How can a helical binder cover a surface where greasy and polar groups lie side by side? This site, on a cyclophilin-like domain-containing protein from Exiguobacterium, mixes tyrosine rings and a leucine with charged side chains. Burying the nonpolar parts is generally favorable, but polar groups that lose their water need new partners.

Target sequence: MNVIRLGLVASMVFLAGCGDDTVRKPENQEGVTSQVEELNVSIRFETNPTAEALQARLPLTLSMQDLHQNEKYFYFDEPFPTNPERVGSIRAGDVMLYGDDCLVLFYKDVETSYAYTRIGRVEDFATLEPLLGSGTVELTFQK

Starting minibinder, 71 residues: NPVDEDQALFESIVDQAEAGALTREEEIRQLEELLARLQAGYAVETDAQDRMVRRYLIARSQESIEQLRAQ

This is the structural model for those sequences.
């Protein structure tokens, strides 16, 4: 993790010698060469056909949408095997399939009566959680 | 952006319901109104990302309505 924000190439004069000693979101400056850190995700997979199907497709980089600061989700173009069950409780870090084509990564604890197929859990979730933000995020799921 | 407005409305309905500010019937009615808007927008939406967002909000609204009616 880079604890010192690197200066943007287009704003080098403004950021030259700048010590950013407060943690801030990276400065967003479109059309300029900037370093965007890749957010890597590893999953501890369940043993089931759905989890195996996703695992076989890794690595994947997905642009995941946010809902209600609870979950990130992404619709695939093709269905997965499913075995939906009412899970009752969701823990932050749970990875689920909603329906037959929607991958969901939860980052809050929630009680639910909705049905999901369990895929697994994010490894080292505590490191990932503060980086997720409240909007669309690009995540790279590693083998 | 109409998709962003619909998402904000969904989140507001959920927040109000969790705070106890809506009766069950009020929550259903508001979700049904939102669902109709989402379905109409989905039918004509051509942006891939906005279609994905509408599809998820439709699914979540439908399931919320079904759960509320089963109570």
């Amino acid at each position: 993790m880079n604890v010192i924000r690197l200066g943007l190439v287009a704003s080098m004069v403004f950021l030259a010698g700048c010590g950013d000693d407060t943690v801030r979101k990276p400065e967003n400056q479109e059309g300029v060469t900037s370093q965007v850190e890749e957010l890597n995700v590893s999953i501890r997979f369940e043993t089931n056909p759905t989890a195996e199907a996703l695992q076989a497709r890794l690595p994947l980089t997905l642009s995941m949408q946010d809902l209600h600061q609870n979950e990130k989700y992404f619709y695939f173009d093709e269905p997965f095997p499913t075995n939906p069950e009412r899970v009752g409780s969701i823990r932050a870090g749970d990875v689920m399939l909603y329906g037959d084509d929607c991958l969901v990564l939860f980052y809050k604890d929630v009680e639910t009566s909705y049905a999901y197929t369990r895929i697994g859990r994010v490894e080292d979730f505590a490191t990932l959680e503060p980086l997720l933000g409240s909007g669309t995020v690009e995540l790279t799921f590693q083998k | 952006n109409p998709v962003d407005e619909d998402q904000a409305l969904f989140e507001s309905i959920v927040d109000q319901a969790e705070a106890g500010a809506l009766t069950r019937e009020e929550e259903i009615r508001q979700l049904e109104e939102l669902l109709a808007r989402l379905q109409a927008g989905y039918a004509v939406e051509t942006d891939a990302q906005d279609r994905m967002v509408r599809r998820y909000l439709i699914a979540r609204s439908q399931e919320s309505i079904e759960q509320l009616r089963a109570q």

Every structure and binding effect described here is computed, not measured.

At the start, the binder's helix 1 lies against target Asp66, Leu67 and His68. Helix 3 crosses the target strands bearing Glu71, Tyr73, Tyr75 and Tyr98, and reaches the loop at Ser113 and Tyr114. Each mutant is made from the running best, initially this design, and compared with it.

## Mutant 1

What happens when Gln49→Asn and Arg55→Lys are made together in binder helix 3?

The pair is predicted to be beneficial, and both mutations enter the running best. Gln49 rests against target Gln65, which the shorter Asn only grazes. Lys55 keeps arginine's contact with target Tyr75 and its salt bridge to Asp101, while binder Tyr56 gains contact with target Tyr98. This comparison cannot apportion the credit.

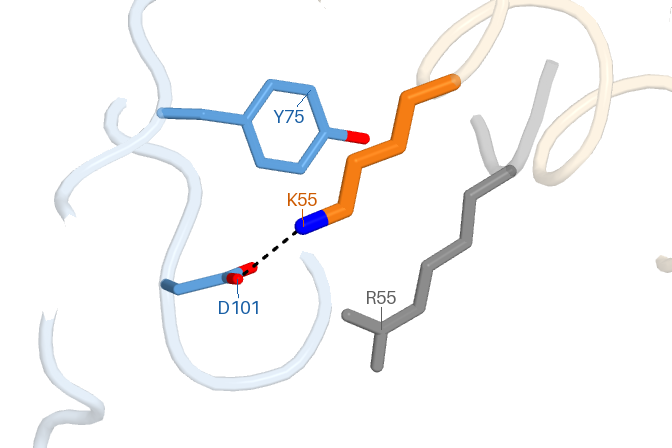
Arg55→Lys, with the old side chain gray, the new one orange, and target Tyr75 and Asp101 blue. Only one of the repeated predictions is pictured each time, with dashes for its possible hydrogen bonds; a bond that most other predictions lack is treated as absent in the text.

## Mutant 2

How does the binder fare with Tyr56→Arg and Arg60→Ala in helix 3?

It ranks far lower. Tyr56 nestles among target Leu67, Glu71, Tyr73, Tyr75, Tyr98 and Cys102, hydrogen-bonding to Glu71. Arg60 forms a salt bridge with that same glutamate and lies against target Tyr98 and Tyr114. The mutant cannot be placed reliably on the target, and either loss could be responsible.

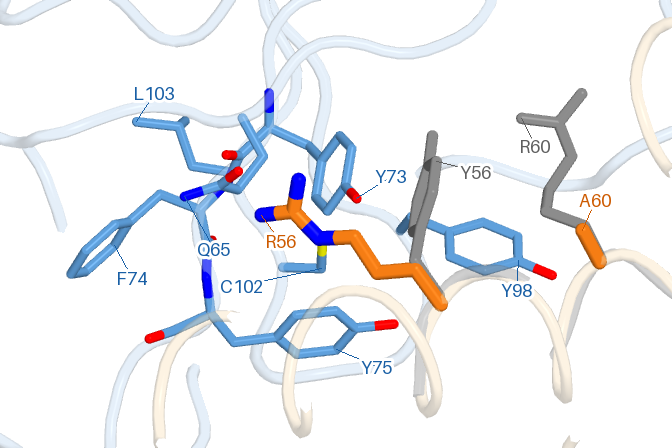
Tyr56→Arg and Arg60→Ala overlaid on the earlier pose, near target Tyr73, Tyr75 and Tyr98.

## Mutant 3

What does Tyr56→Phe, the removal of one hydroxyl, do?

It is predicted to destabilize the complex greatly. The ring keeps most of its neighbors but loses its hydrogen bond and packing with target Glu71. Binder Phe10 and Met52 also lose contacts, although Arg60 gains a hydrogen bond to target Tyr116. The hydroxyl probably matters because it gives the carboxylate a partner amid nonpolar surroundings.

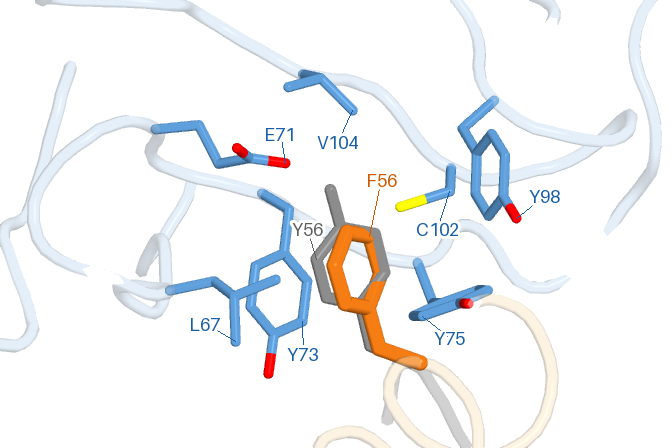
Tyr56→Phe among target Leu67, Glu71, Tyr73, Tyr75 and Tyr98.

## Mutant 4

What follows from Glu11→Trp in binder helix 1?

By the model, this mutant is much less likely to bind. Both side chains touch target Leu67 and His68, but only glutamate hydrogen-bonds to the His68 backbone. Binder Gln7 and Phe10 lose their hold too, suggesting that the bulky indole disturbs the seating of the helix.

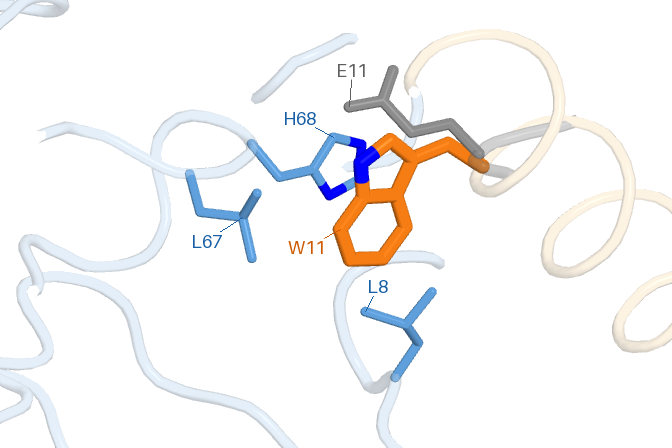
Glu11→Trp near target Leu67 and His68, with the old binder overlaid on the new pose.

## Mutant 5

How does the charge reversal Glu18→Lys in helix 1 compare?

It comes out ahead in the prediction and is carried forward. Neither residue makes a lasting contact with the target. Elsewhere, binder Arg60 gains a hydrogen bond to target Tyr116. Longer-range electrostatics might contribute, but the local contacts do not explain the gain.

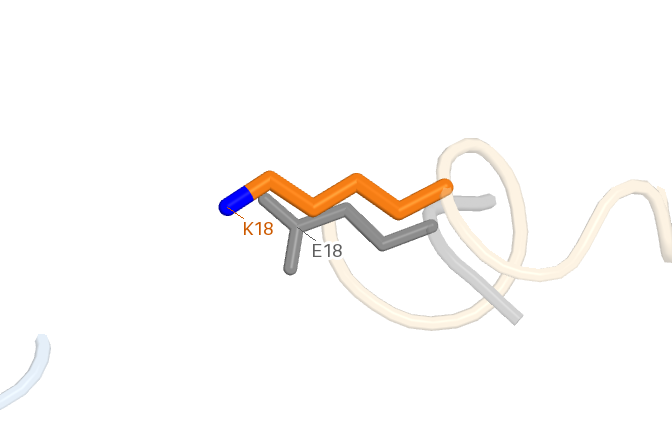
Glu18→Lys, with no target residue close enough to draw.

## Mutant 6

What is the effect of Glu11→Asp in helix 1 with Asn49→Ile in helix 3?

The combination is predicted to be strongly deleterious. Asp11 still touches target His68 but loses the backbone hydrogen bond and the Leu67 contact, plausibly because it is one carbon shorter. Ile49, like Asn, hardly reaches target Gln65, and binder Met52 and Val53 lose contact with that residue. Either mutation may contribute.

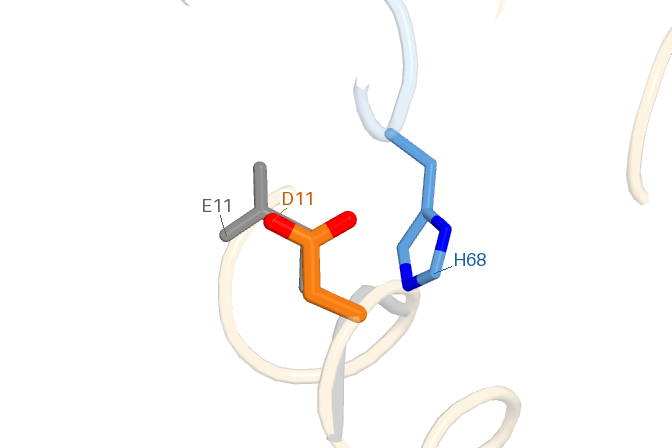
Glu11→Asp beside target His68, with the old binder overlaid on the new pose.

## Mutant 7

Where does Glu11→Arg, a long side chain of opposite charge, leave the design?

It falls far behind in the prediction. Arginine touches target His68 but lacks glutamate's backbone hydrogen bond and Leu67 contact. Binder Phe10, Val14 and Asp15 lose their contacts as well. A likely reading is that position 11 needs a hydrogen-bond acceptor with enough reach, which Arg, Trp and Asp all fail to supply.

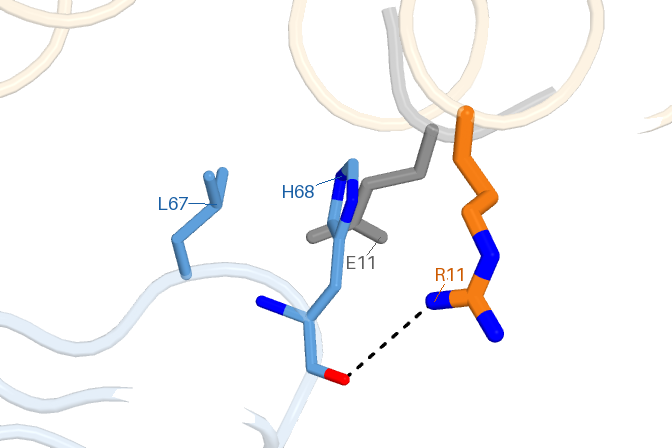
Glu11→Arg beside target Leu67 and His68.

## Mutant 8

What if Glu11→Asp is paired with Tyr56→Lys?

This mutant ranks far below the running best. It replaces both the glutamate bonded to the target's His68 backbone and the ring bonded to target Glu71. No dependable binding arrangement emerges, so the new contacts are unknown and the two effects cannot be separated.

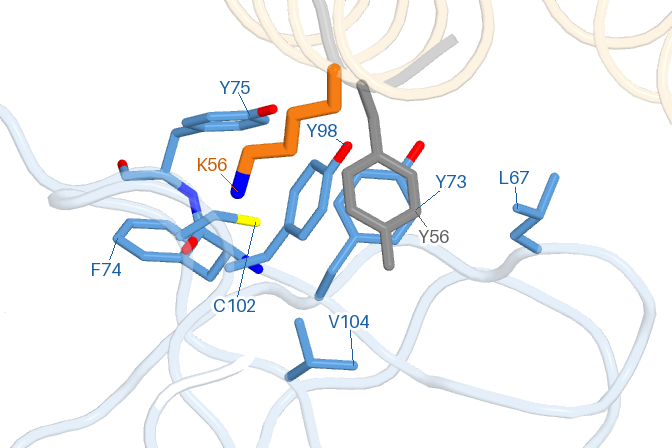
Tyr56→Lys overlaid on the earlier pose, among target Leu67, Tyr73, Tyr75 and Tyr98.

## Mutant 9

How does Tyr56→Val, which installs a small nonpolar side chain, perform?

The model makes binding much less likely and leaves the binder's placement uncertain. Valine presumably cannot span the space between target Leu67 and the surrounding tyrosines as the ring does, and it has no hydroxyl for target Glu71.

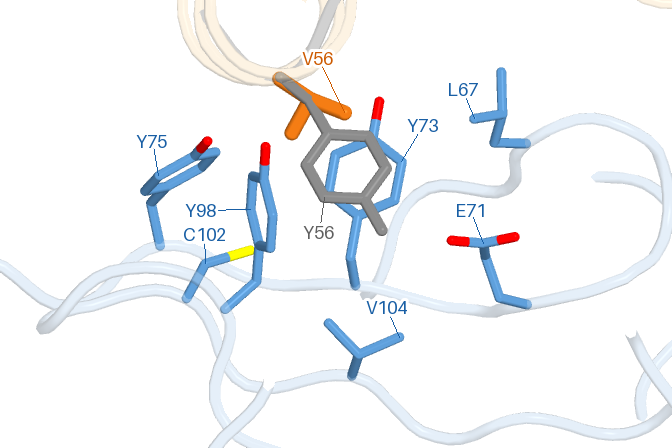
Tyr56→Val overlaid on the earlier pose, among target Leu67, Glu71, Tyr73, Tyr75 and Tyr98.

## Mutant 10

What comes of Gln67→Asn, near the end of binder helix 3?

The mutation is predicted to stabilize the complex and joins the running best. Glutamine leans on target Arg86 and Ser113, hydrogen-bonding to the serine's side chain and backbone. Asparagine keeps both bonds and adds one to Arg86. The shorter amide seems better placed to engage both residues.

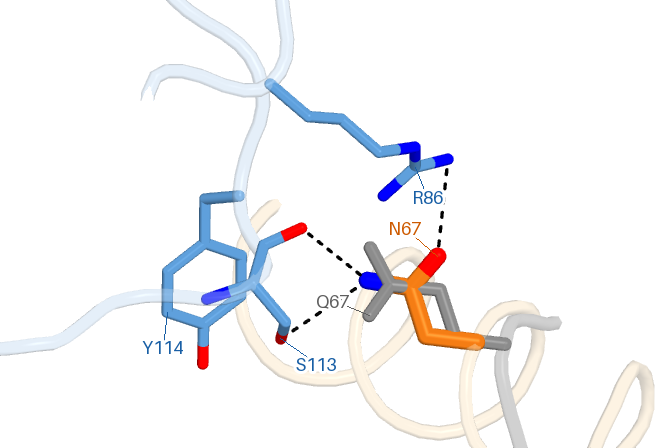
Gln67→Asn with target Arg86, Ser113 and Tyr114.

## Mutant 11

How do Tyr56→Leu and Ser64→Met in helix 3 affect the design?

Together they are predicted to be highly deleterious. Tyr56 and Ser64 hydrogen-bond to target Glu71 and Tyr114, respectively, and both replacements lack a hydroxyl. The model finds no convincing fit, so neither mutation's share can be judged.

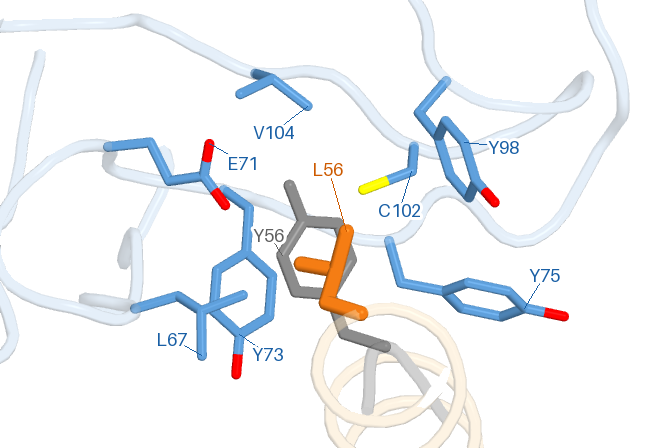
Tyr56→Leu among target Leu67, Glu71, Tyr73, Tyr75 and Tyr98.

## Mutant 12

What does Val14→Thr in helix 1 change?

It is predicted to be neutral and is not kept. Valine sits against target His68, whereas the similarly shaped but more polar threonine only brushes it. That contact appears to contribute little.

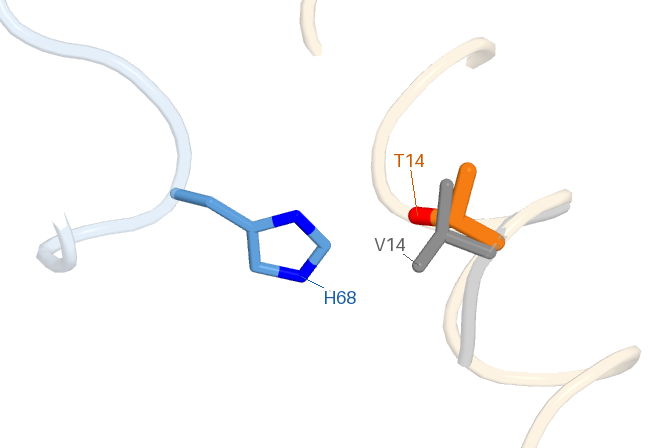
Val14→Thr beside target His68.

## Mutant 13

How does Asn67→Glu, adding a negative charge to helix 3, turn out?

It ranks lower, so Asn stays. One might expect a salt bridge with target Arg86, but glutamate loses the bonds to Arg86 and the Ser113 backbone, keeping only that to the serine side chain. Binder Glu63 also loses its links to target Arg86 and Ala115, perhaps because the two carboxylates, a helical turn apart, repel.

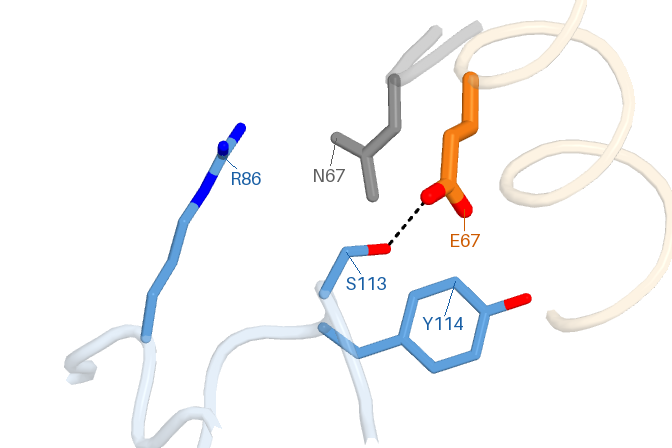
Asn67→Glu with target Arg86, Ser113 and Tyr114.

## Mutant 14

What results from Leu9→Ala in helix 1?

The prediction is about level, and the running best stands. Neither side chain steadily engages the target, which probably explains the tolerance. Binder Arg60 loses its hydrogen bond to target Tyr116 at no evident cost.

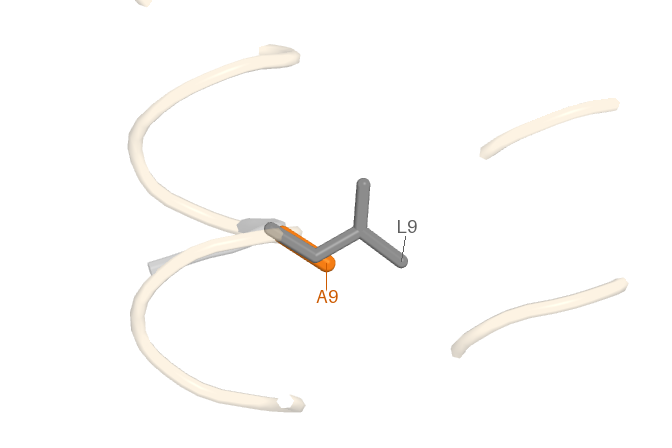
Leu9→Ala, with no target residue near enough to show.

## Mutant 15

And what of Asp4→Glu, early in helix 1?

It ranks about the same and is left behind. Neither acid has a persistent target partner. The links from binder Arg60 to target Tyr116 and from binder Glu63 to target Arg86 disappear, suggesting that neither is decisive.

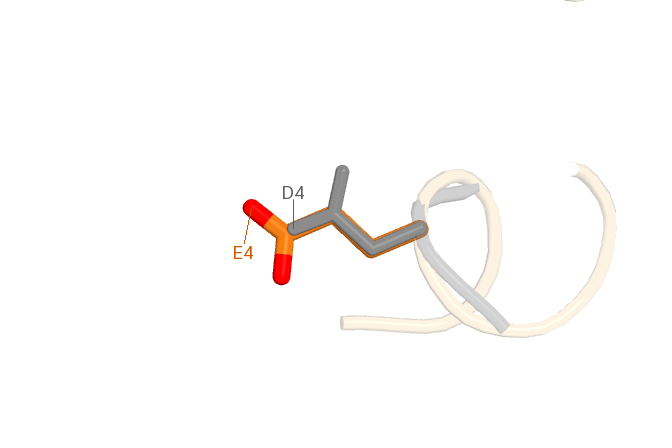
Asp4→Glu, with no target residue within drawing distance.

## Mutant 16

What happens with Met52→Lys and Tyr56→Trp in helix 3?

Marked destabilization is predicted, with no trustworthy placement of the binder. Met52 ordinarily covers target Gln65, Phe74 and Tyr75, where lysine would bring a charge. Tryptophan is aromatic but may be too large for tyrosine's niche or unable to reproduce its bond to target Glu71. Neither explanation is tested alone.

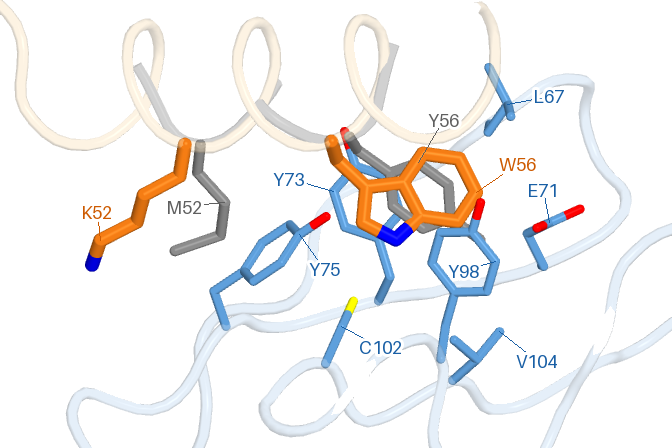
Tyr56→Trp and Met52→Lys overlaid on the earlier pose, near target Glu71, Tyr73, Tyr75 and Tyr98.

## Mutant 17

How does Ala21→Glu, in a binder loop, fare?

The mutant is about as likely to bind, by the model, and Ala is retained. Position 21 has no consistent target contact in either form. The salt bridge from binder Glu63 to target Arg86 again drops out without apparent penalty.

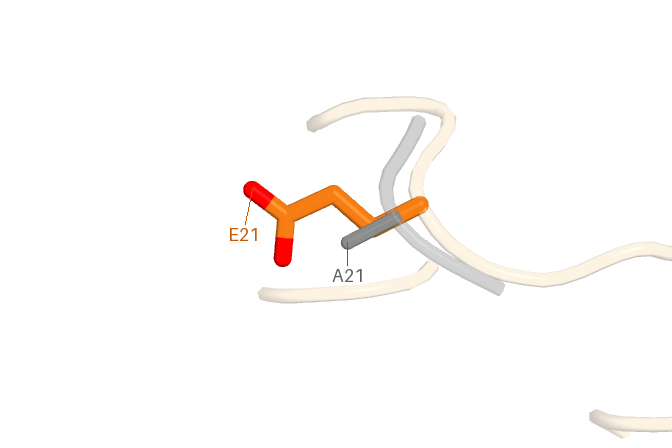
Ala21→Glu, with no target residue close enough to appear.

## Mutant 18

What does Lys55→Arg, restoring the starting residue in helix 3, do?

The reversal is predicted to be neutral, so Lys remains. Both cations lie against target Tyr75 and pair with Asp101. This hints that the first mutant's gain owes more to Gln49→Asn, although the background has since changed and Asn49's slight contact offers no clear reason.

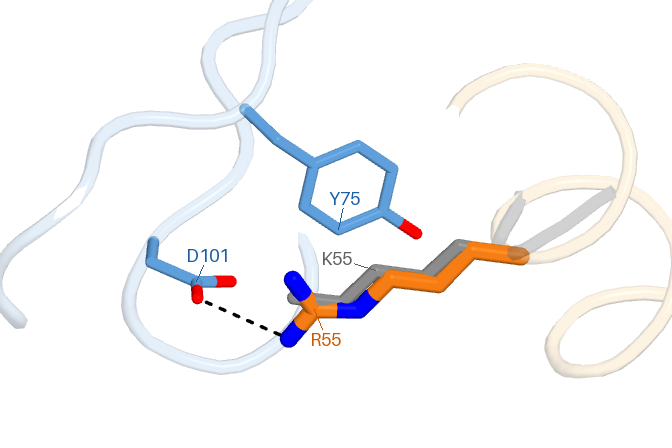
Lys55→Arg with target Tyr75 and Asp101.

## The design and its target

The overall best is mutant 10, which carries Glu18→Lys, Gln49→Asn, Arg55→Lys and Gln67→Asn. It ranks far above the start, and its interface is predicted with confidence.

Final sequence: NPVDEDQALFESIVDQAKAGALTREEEIRQLEELLARLQAGYAVETDANDRMVRKYLIARSQESIENLRAQ

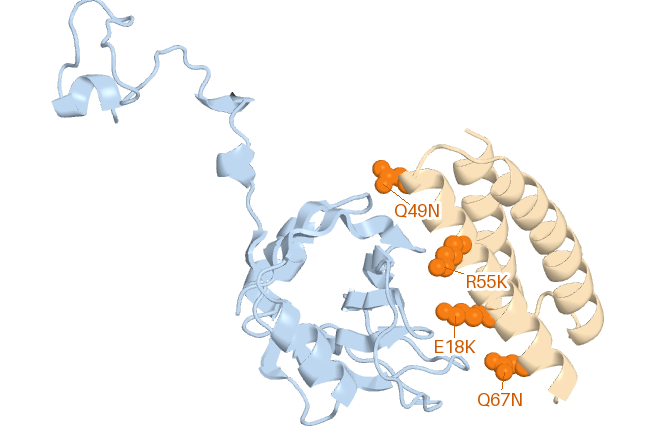
The final complex, with the target pale blue, the binder pale orange, and side chains that differ from the start as orange spheres.

The predictions favor a binder that combines packing with well-placed hydrogen bonds. Binder position 56 calls for tyrosine, with its ring among the target's tyrosines and its hydroxyl at target Glu71. Position 11 calls for glutamate, which reaches the target's His68 backbone. At position 67, asparagine is preferred to glutamine or glutamate and bridges target Arg86 and Ser113. At position 55, either lysine or arginine serves opposite target Asp101.

Binder Gln7, Phe10 and Asp15 in helix 1, and Met52, Val53, Ala59, Arg60, Glu63 and Ser64 in helix 3, supply further modelled contacts, though none is mutated alone. Positions 4, 9, 14 and 21 tolerate the substitutions tried, and lysine is favored over glutamate at 18 despite having no steady target partner. Above all, the predictions argue against replacing binder Tyr56 or Glu11, even with close chemical relatives, and against putting a carboxylate at binder position 67 simply because a target arginine is nearby.